Side-chain swaps in a minibinder against a rhodanese domain

The target is a rhodanese domain-containing protein from Bacillota, with the sequence: MKHKKIVFVCTGNTCRSPMAEAALKEELRKRKIRWYSVSSAGLRAKDGAPMSENSRRALQEAGIPVSETFASRRLTPKILSEAYAVVCMTEEQARLLAPAPNVTCMYALAGRDIPDPYGQGTDVYRATLRAIAECMPSVIRGLDIKNEK

The starting design is a minibinder of 93 residues: QKELLEPFFFVPPDATDEEVVEALKDFLKRFAKIDPGLKEILANVKVKLISKGKDGKATYELTSKKTGKKREAYATAEPFGGYRIITVTLLLN

A model of the two together, with the target as the first chain:
Amino acid sequence: MKHKKIVFVCTGNTCRSPMAEAALKEELRKRKIRWYSVSSAGLRAKDGAPMSENSRRALQEAGIPVSETFASRRLTPKILSEAYAVVCMTEEQARLLAPAPNVTCMYALAGRDIPDPYGQGTDVYRATLRAIAECMPSVIRGLDIKNEK
Amino acid sequence: QKELLEPFFFVPPDATDEEVVEALKDFLKRFAKIDPGLKEILANVKVKLISKGKDGKATYELTSKKTGKKREAYATAEPFGGYRIITVTLLLN
Repeated sequence: MKHKKIVFVCTGNTCRSPMAEAALKEELRKRKIRWYSVSSAGLRAKDGAPMSENSRRALQEAGIPVSETFASRRLTPKILSEAYAVVCMTEEQARLLAPAPNVTCMYALAGRDIPDPYGQGTDVYRATLRAIAECMPSVIRGLDIKNEK
Repeated sequence: QKELLEPFFFVPPDATDEEVVEALKDFLKRFAKIDPGLKEILANVKVKLISKGKDGKATYELTSKKTGKKREAYATAEPFGGYRIITVTLLLN
């Protein structure tokens, strides 16, 4: 059985969803959970763009590994069809993908939308990452992520 | 420079041409909200089916209700579970 794919989605795949990807990867690593892969995509993303510098900095300051190979990508029907779960940063984003059965959002899993930090200072990105990281236990429970094959 | 967008949305497998046109209108309104730059172009358009091939390809004409300006949109369809996914190609200047 191949790894179950969890895909975080925001608009541009440079600010929020890369931080969510990194945060869940780190949480799974700490829990020694090995049967899931985590990635991200955007609803209006360019392929191949780097992560926002403010997002990279926020992750580094939090001690969360930053992927050397991260590149933004557009959410496609193929990515959606292959995902075990797609988790949007906001309910509004998830509604664009209704009625896909494997789509949910941070609000449904953890009780909060993750607002767009784009265009704002480093402190906003740090707060955004903190909010994302605080949601990860709820994401793990809500997606039934297990320490088993 | 030009920007290519390929968003997608779902319709029932038995949706009529008229139902797809309405679904495309509703989708474009919602898609326009995710980015301020799309709002003028996509939020308030009339949608007209111009042509439809047997292979599921279609061309739509989008007309701005505010300015009357017209743009073509190209669509392909594929099955996705119990639905049809419509991928819409938009070329923005």

The site combines a nonpolar surface, formed by target Leu75, Pro77, Leu80, Leu96, Leu97 and Pro99, with two loop arginines, Arg44 and Arg74. In the starting binder, Phe8 and Phe10 of the first strand lie on that surface, joined by Phe80, Tyr83 and Ile85 from later strands. Phe27, Phe31 and Ile34 of the binder's first helix gather around target Leu96. Binder Glu3 and Asp35 form salt bridges with target Arg44, and binder Glu6 forms one with target Arg74. All structures and binding effects described here are predicted by computation, and none has been measured in a laboratory.

The first candidate swaps binder Lys29 to Gln and Arg84 to Leu. Its predicted affinity, set against the starting design, comes out even. Neither position, in the first helix and fifth strand respectively, holds a steady contact with the target before or after, which probably explains why both charges can go. The starting design is retained.

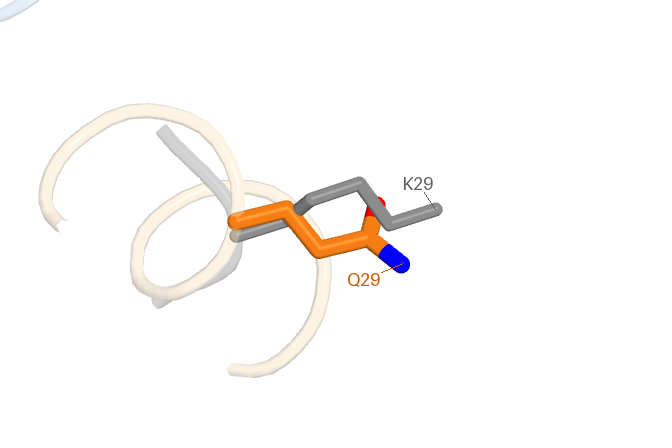
Binder Lys29 to Gln, with the old side chain in gray and the new in orange; target residues, blue in other close-ups, are too distant to appear. The close-ups each come from a single predicted structure, whose polar contacts are dashed; the text counts only contacts that most of the models share.

The next candidate swaps binder Lys39 to Arg and Ser51 to Glu. Its modelled binding trails far behind that of the starting design. These positions, in the second helix and second strand, have no lasting target contact in either form. Elsewhere, among other shifts, binder Glu6 loses its salt bridge to target Arg74. The effect may be indirect, as the local contacts do not explain it.

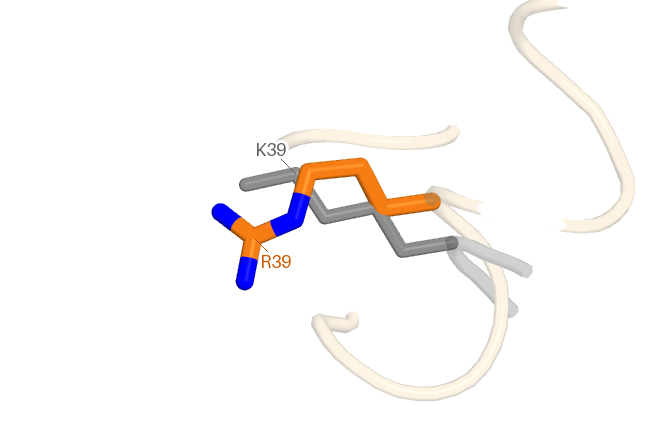
Binder Lys39 to Arg, with no target residue near enough to be drawn.

With the swaps Phe27 to Tyr and Phe80 to Leu, the design becomes a weaker binder in the prediction. Binder Tyr27 still rests on target Leu96, while the leucine at binder position 80 keeps target Ser81 but lets go of target Leu80. Binder Ile34 also leaves target Thr11. Either the added hydroxyl or the reduced packing could be responsible, and both swaps are dropped.

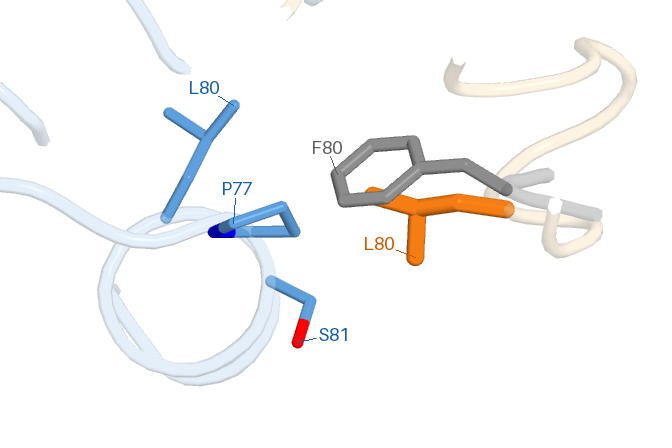
Binder Phe80 to Leu, beside target Pro77, Leu80 and Ser81.

Another candidate swaps binder Gly37 to Ser and Thr87 to Asn. Its computed affinity comes out ahead of the starting design's. Gly37, in the second helix, only grazes target Arg44, whereas serine forms a hydrogen bond with it. Binder position 87 stays at the fringe of target Pro77. Binder Phe31 also gains contact with Arg44, and binder Ile34 trades target Thr11 for Glu92. The hydrogen bond is a plausible source of the gain, although neither swap is tested alone. Both are carried forward in the best design so far.

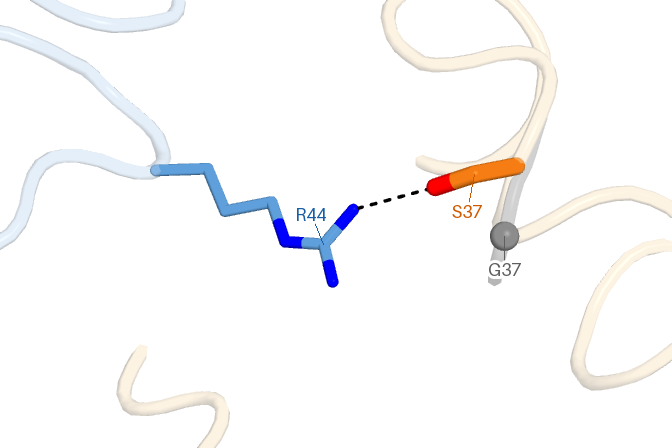
Binder Gly37 to Ser, beside target Arg44.

When binder Glu3 goes to Met and Asp35 to Tyr, predicted binding falls far short of the best design so far. Both original loop residues form salt bridges with target Arg44, and neither replacement carries a charge. Lost charge pairing is a reasonable explanation, but the modelled complex is too uncertain to say what the new side chains touch.

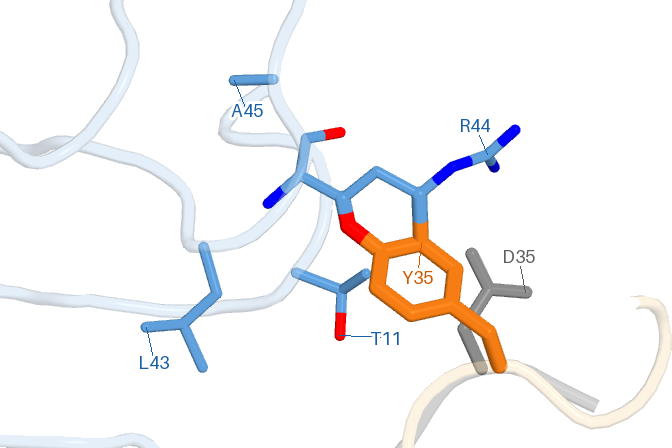
Binder Asp35 to Tyr, with target Thr11, Leu43, Arg44 and Ala45.

Once Phe10 to Trp and Asp35 to Met are introduced, the binder is expected to bind far more weakly. Trp10 keeps the phenylalanine's partners, target Leu80, Leu97, Pro99 and Ala100, and adds Ala98. Binder Met35 lies against target Thr11 and Arg44 but cannot form the salt bridge, and the hydrogen bond from binder Ser37 disappears too. Extra packing seemingly fails to replace these polar contacts, though the bulky tryptophan may carry its own cost.

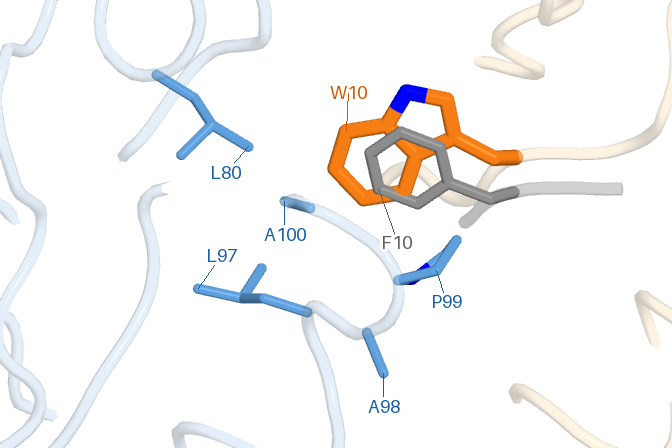
Binder Phe10 to Trp, among target Leu80, Leu97, Ala98, Pro99 and Ala100.

The following candidate swaps binder Ile34 to Gln and Asp35 to Ala. Its predicted affinity, set against the best design so far, comes out far behind. Gln34 gains a hydrogen bond to target Thr11 and keeps Leu96, but gives up Leu43, Glu92 and Gln93. Binder Ala35 touches target Arg44 without balancing its charge, and binder Leu5 and Phe31 withdraw from that arginine. Removal of Asp35 again accompanies a large loss, which suggests that its carboxylate matters.

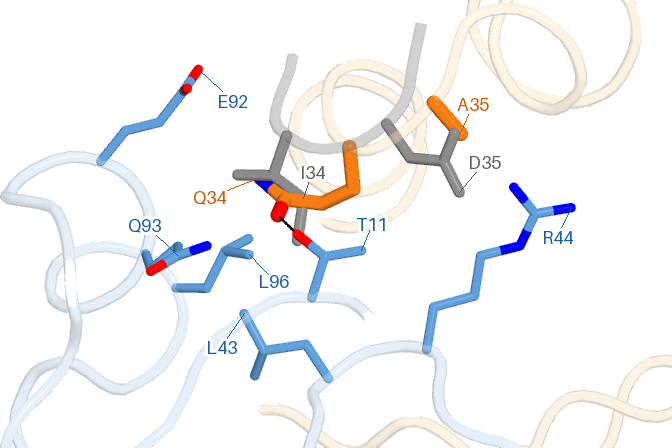
Binder Ile34 to Gln and Asp35 to Ala, with target Thr11, Leu43, Arg44, Glu92, Gln93 and Leu96.

With binder Lys33 swapped to Trp and Phe80 to Tyr, modelled binding resembles that of the best design so far. Trp33 loses the lysine's contact with target Glu92. Binder Tyr80 preserves the ring's packing against target Leu80 and Ser81 and adds a hydrogen bond to the Ser81 backbone. The changes may cancel or may each count for little, and neither is kept.

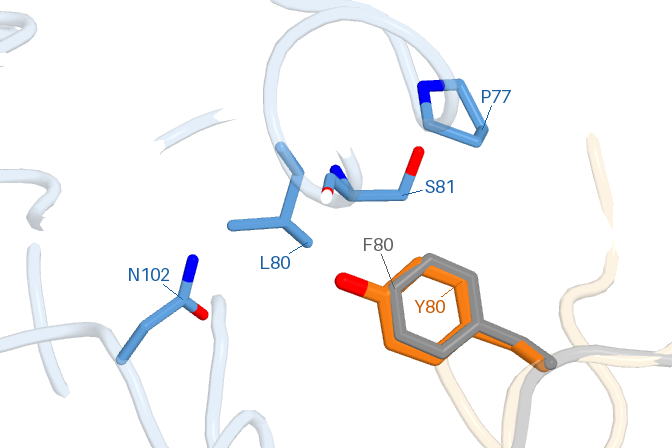
Binder Phe80 to Tyr, near target Pro77, Leu80, Ser81 and Asn102.

Swapping Phe80 to Leu and Ile85 to Val makes the binder neither tighter nor weaker in the prediction. The new leucine again touches target Ser81 but not target Leu80, while the shorter valine still reaches target Pro77. This tolerance hints that Tyr27 contributed to the earlier loss involving the same leucine, although the surrounding sequence differs. The best design so far stands.

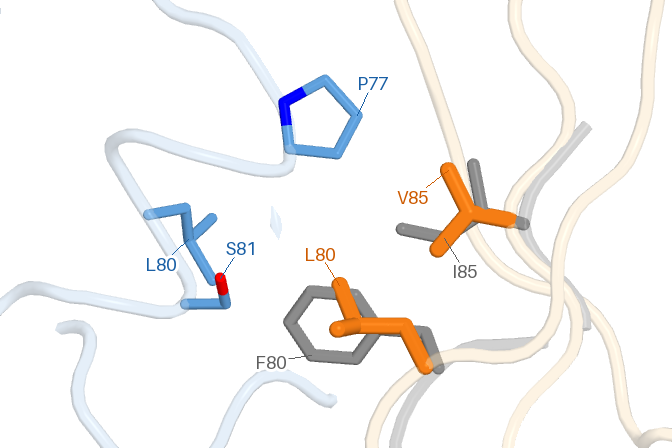
Binder Phe80 to Leu and Ile85 to Val, beside target Pro77, Leu80 and Ser81.

The next candidate swaps binder Leu5 to Ile and Phe8 to Leu. Its computed affinity comes out far below that of the best design so far. Binder Phe8 spans target Leu75, Thr76, Pro77, Leu80 and Leu97, and leucine keeps all but Leu80. Binder Ile5 merely brushes target Arg44, against which Leu5 rests. The broad ring probably fills its nonpolar patch better, but the loop swap may share the blame.

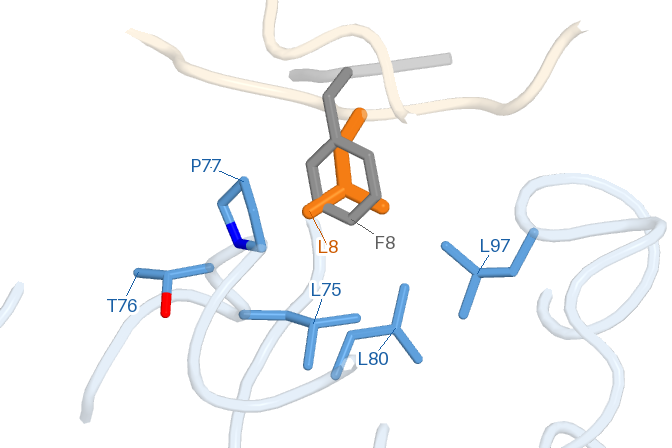
Binder Phe8 to Leu, among target Leu75, Thr76, Pro77, Leu80 and Leu97.

When binder Thr76 goes to Lys and Phe80 to Tyr, predicted binding is much like that of the best design so far. Binder position 76, on the fourth strand, has no steady partner on the target either way. Tyr80 repeats its hydrogen bond to the backbone of target Ser81, and binder Ile34 gains a backbone hydrogen bond with target Thr11. These bonds appear to add little, perhaps because they only replace bonds to water, and the swaps are set aside.

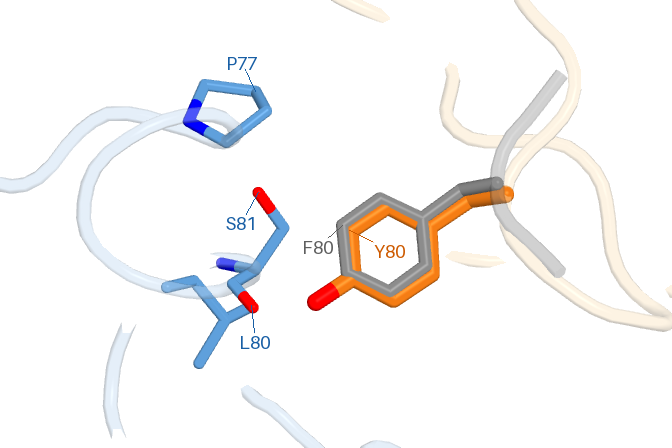
Binder Phe80 to Tyr, beside target Pro77, Leu80 and Ser81.

Once Glu3 to Gln and Phe8 to Met are introduced, the design becomes a far weaker binder in the model. Neutral Gln3 loses the salt bridge and scarcely reaches target Arg44. Binder Met8 covers most of the phenylalanine's patch but misses target Leu97, and binder Lys33 parts from target Glu92. Both the acid and the ring plausibly matter, but their shares cannot be separated.

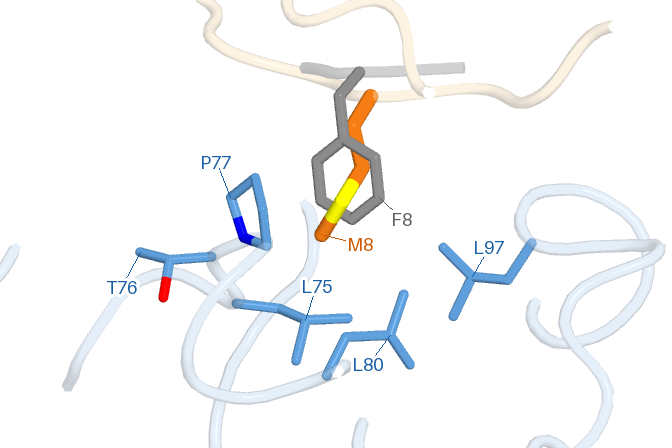
Binder Phe8 to Met, among target Leu75, Thr76, Pro77, Leu80 and Leu97.

Another candidate swaps binder Leu38 to Asp and Ile85 to Trp. Its expected affinity comes out far behind that of the best design so far. Asp38 replaces packing against target Arg44 with a salt bridge, while binder Ser37 loses its hydrogen bond there. Binder Trp85 reaches target Leu80 as well as Pro77, and binder Phe80 loses contact with that leucine. Each new contact may therefore displace a more useful one.

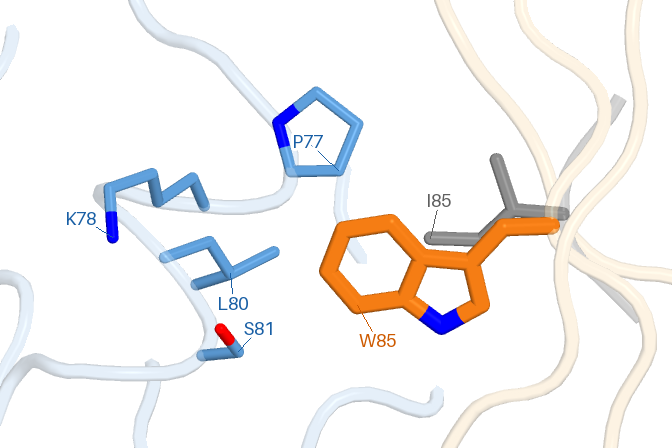
Binder Ile85 to Trp, with target Pro77, Lys78, Leu80 and Ser81.

With binder Ile34 swapped to Val and Ile85 to Ala, predicted binding surpasses that of the best design so far. Val34 releases target Leu43 but keeps Glu92, Gln93 and Leu96, and binder Ala85 still meets target Pro77. Binder Phe80 now extends to target Pro77 and Ala100, while binder Phe10 leaves Ala100 and binder Asp35 retains only its salt bridge to target Arg44. The small alanine may give the Phe80 ring room to settle, though valine could also contribute. Both swaps are carried forward.

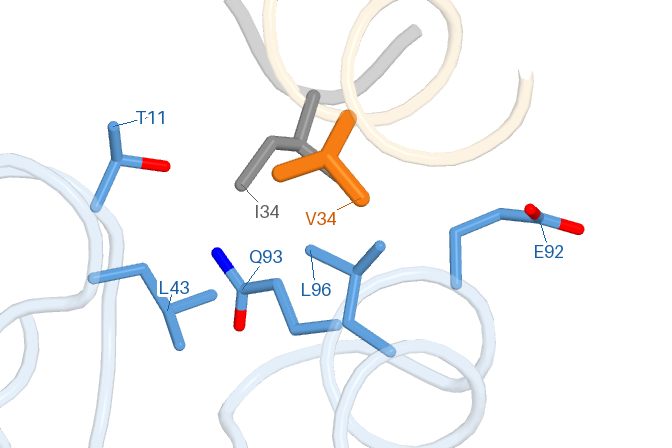
Binder Ile34 to Val, with target Thr11, Leu43, Glu92, Gln93 and Leu96.

Introducing Phe27 to His and Leu90 to Ile leaves the binder, as computed, neither tighter nor weaker than the best design so far. His27 keeps a ring against target Leu96, and binder loop position 90 makes no steady contact in either form. Binder Arg30 exchanges its hydrogen bond to the backbone of target Arg95 for a salt bridge with target Glu92, but also presses close to the like charge of Arg95. These effects may offset one another, and the swaps are not adopted.

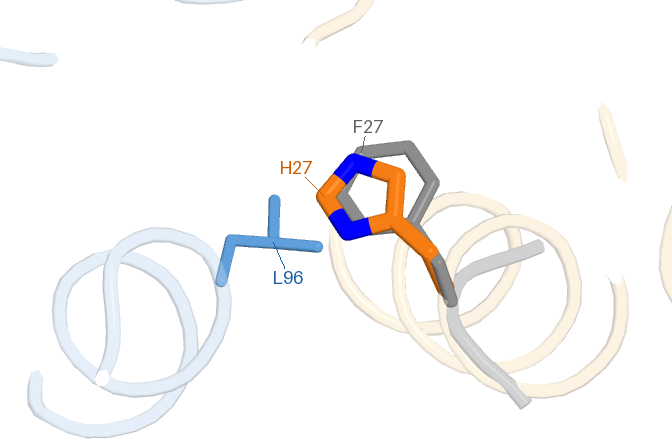
Binder Phe27 to His, beside target Leu96.

The best design overall carries Ile34 to Val, Gly37 to Ser, Ile85 to Ala and Thr87 to Asn. It is predicted to bind far better than the start, with a confidently modelled interface, and its sequence is: QKELLEPFFFVPPDATDEEVVEALKDFLKRFAKVDPSLKEILANVKVKLISKGKDGKATYELTSKKTGKKREAYATAEPFGGYRAINVTLLLN

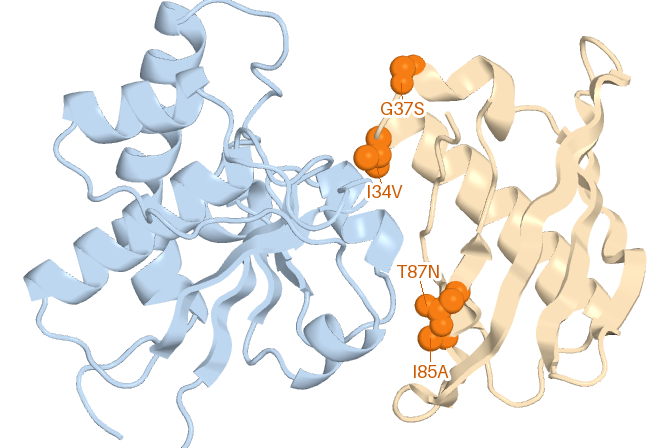
The final complex, with the target in pale blue, the binder in pale orange and the side chains that differ from the start as orange spheres.

The predictions favor a binder that surrounds target Arg44 with acids at positions 3 and 35, a hydrogen-bonding serine at 37 and leucines at 5 and 38, while binder Glu6 pairs with target Arg74. On the nonpolar surface they favor phenylalanines at binder positions 8 and 10, with rings at 27 and 31 and a compact aliphatic residue at 34 against target Leu96. Near target Pro77, binder position 80 appears to accept Phe, Tyr or, in one pairing, Leu, and position 85 does best with a small side chain.

The changes to avoid are neutralizing binder Glu3 or Asp35, replacing the Phe8 ring with Leu or Met and, less certainly, placing tryptophan at 10 or 85, glutamine at 34 or another acid at 38. Because all swaps come in pairs, these preferences are inferences, best supported where different swaps at one position accompany the same predicted loss.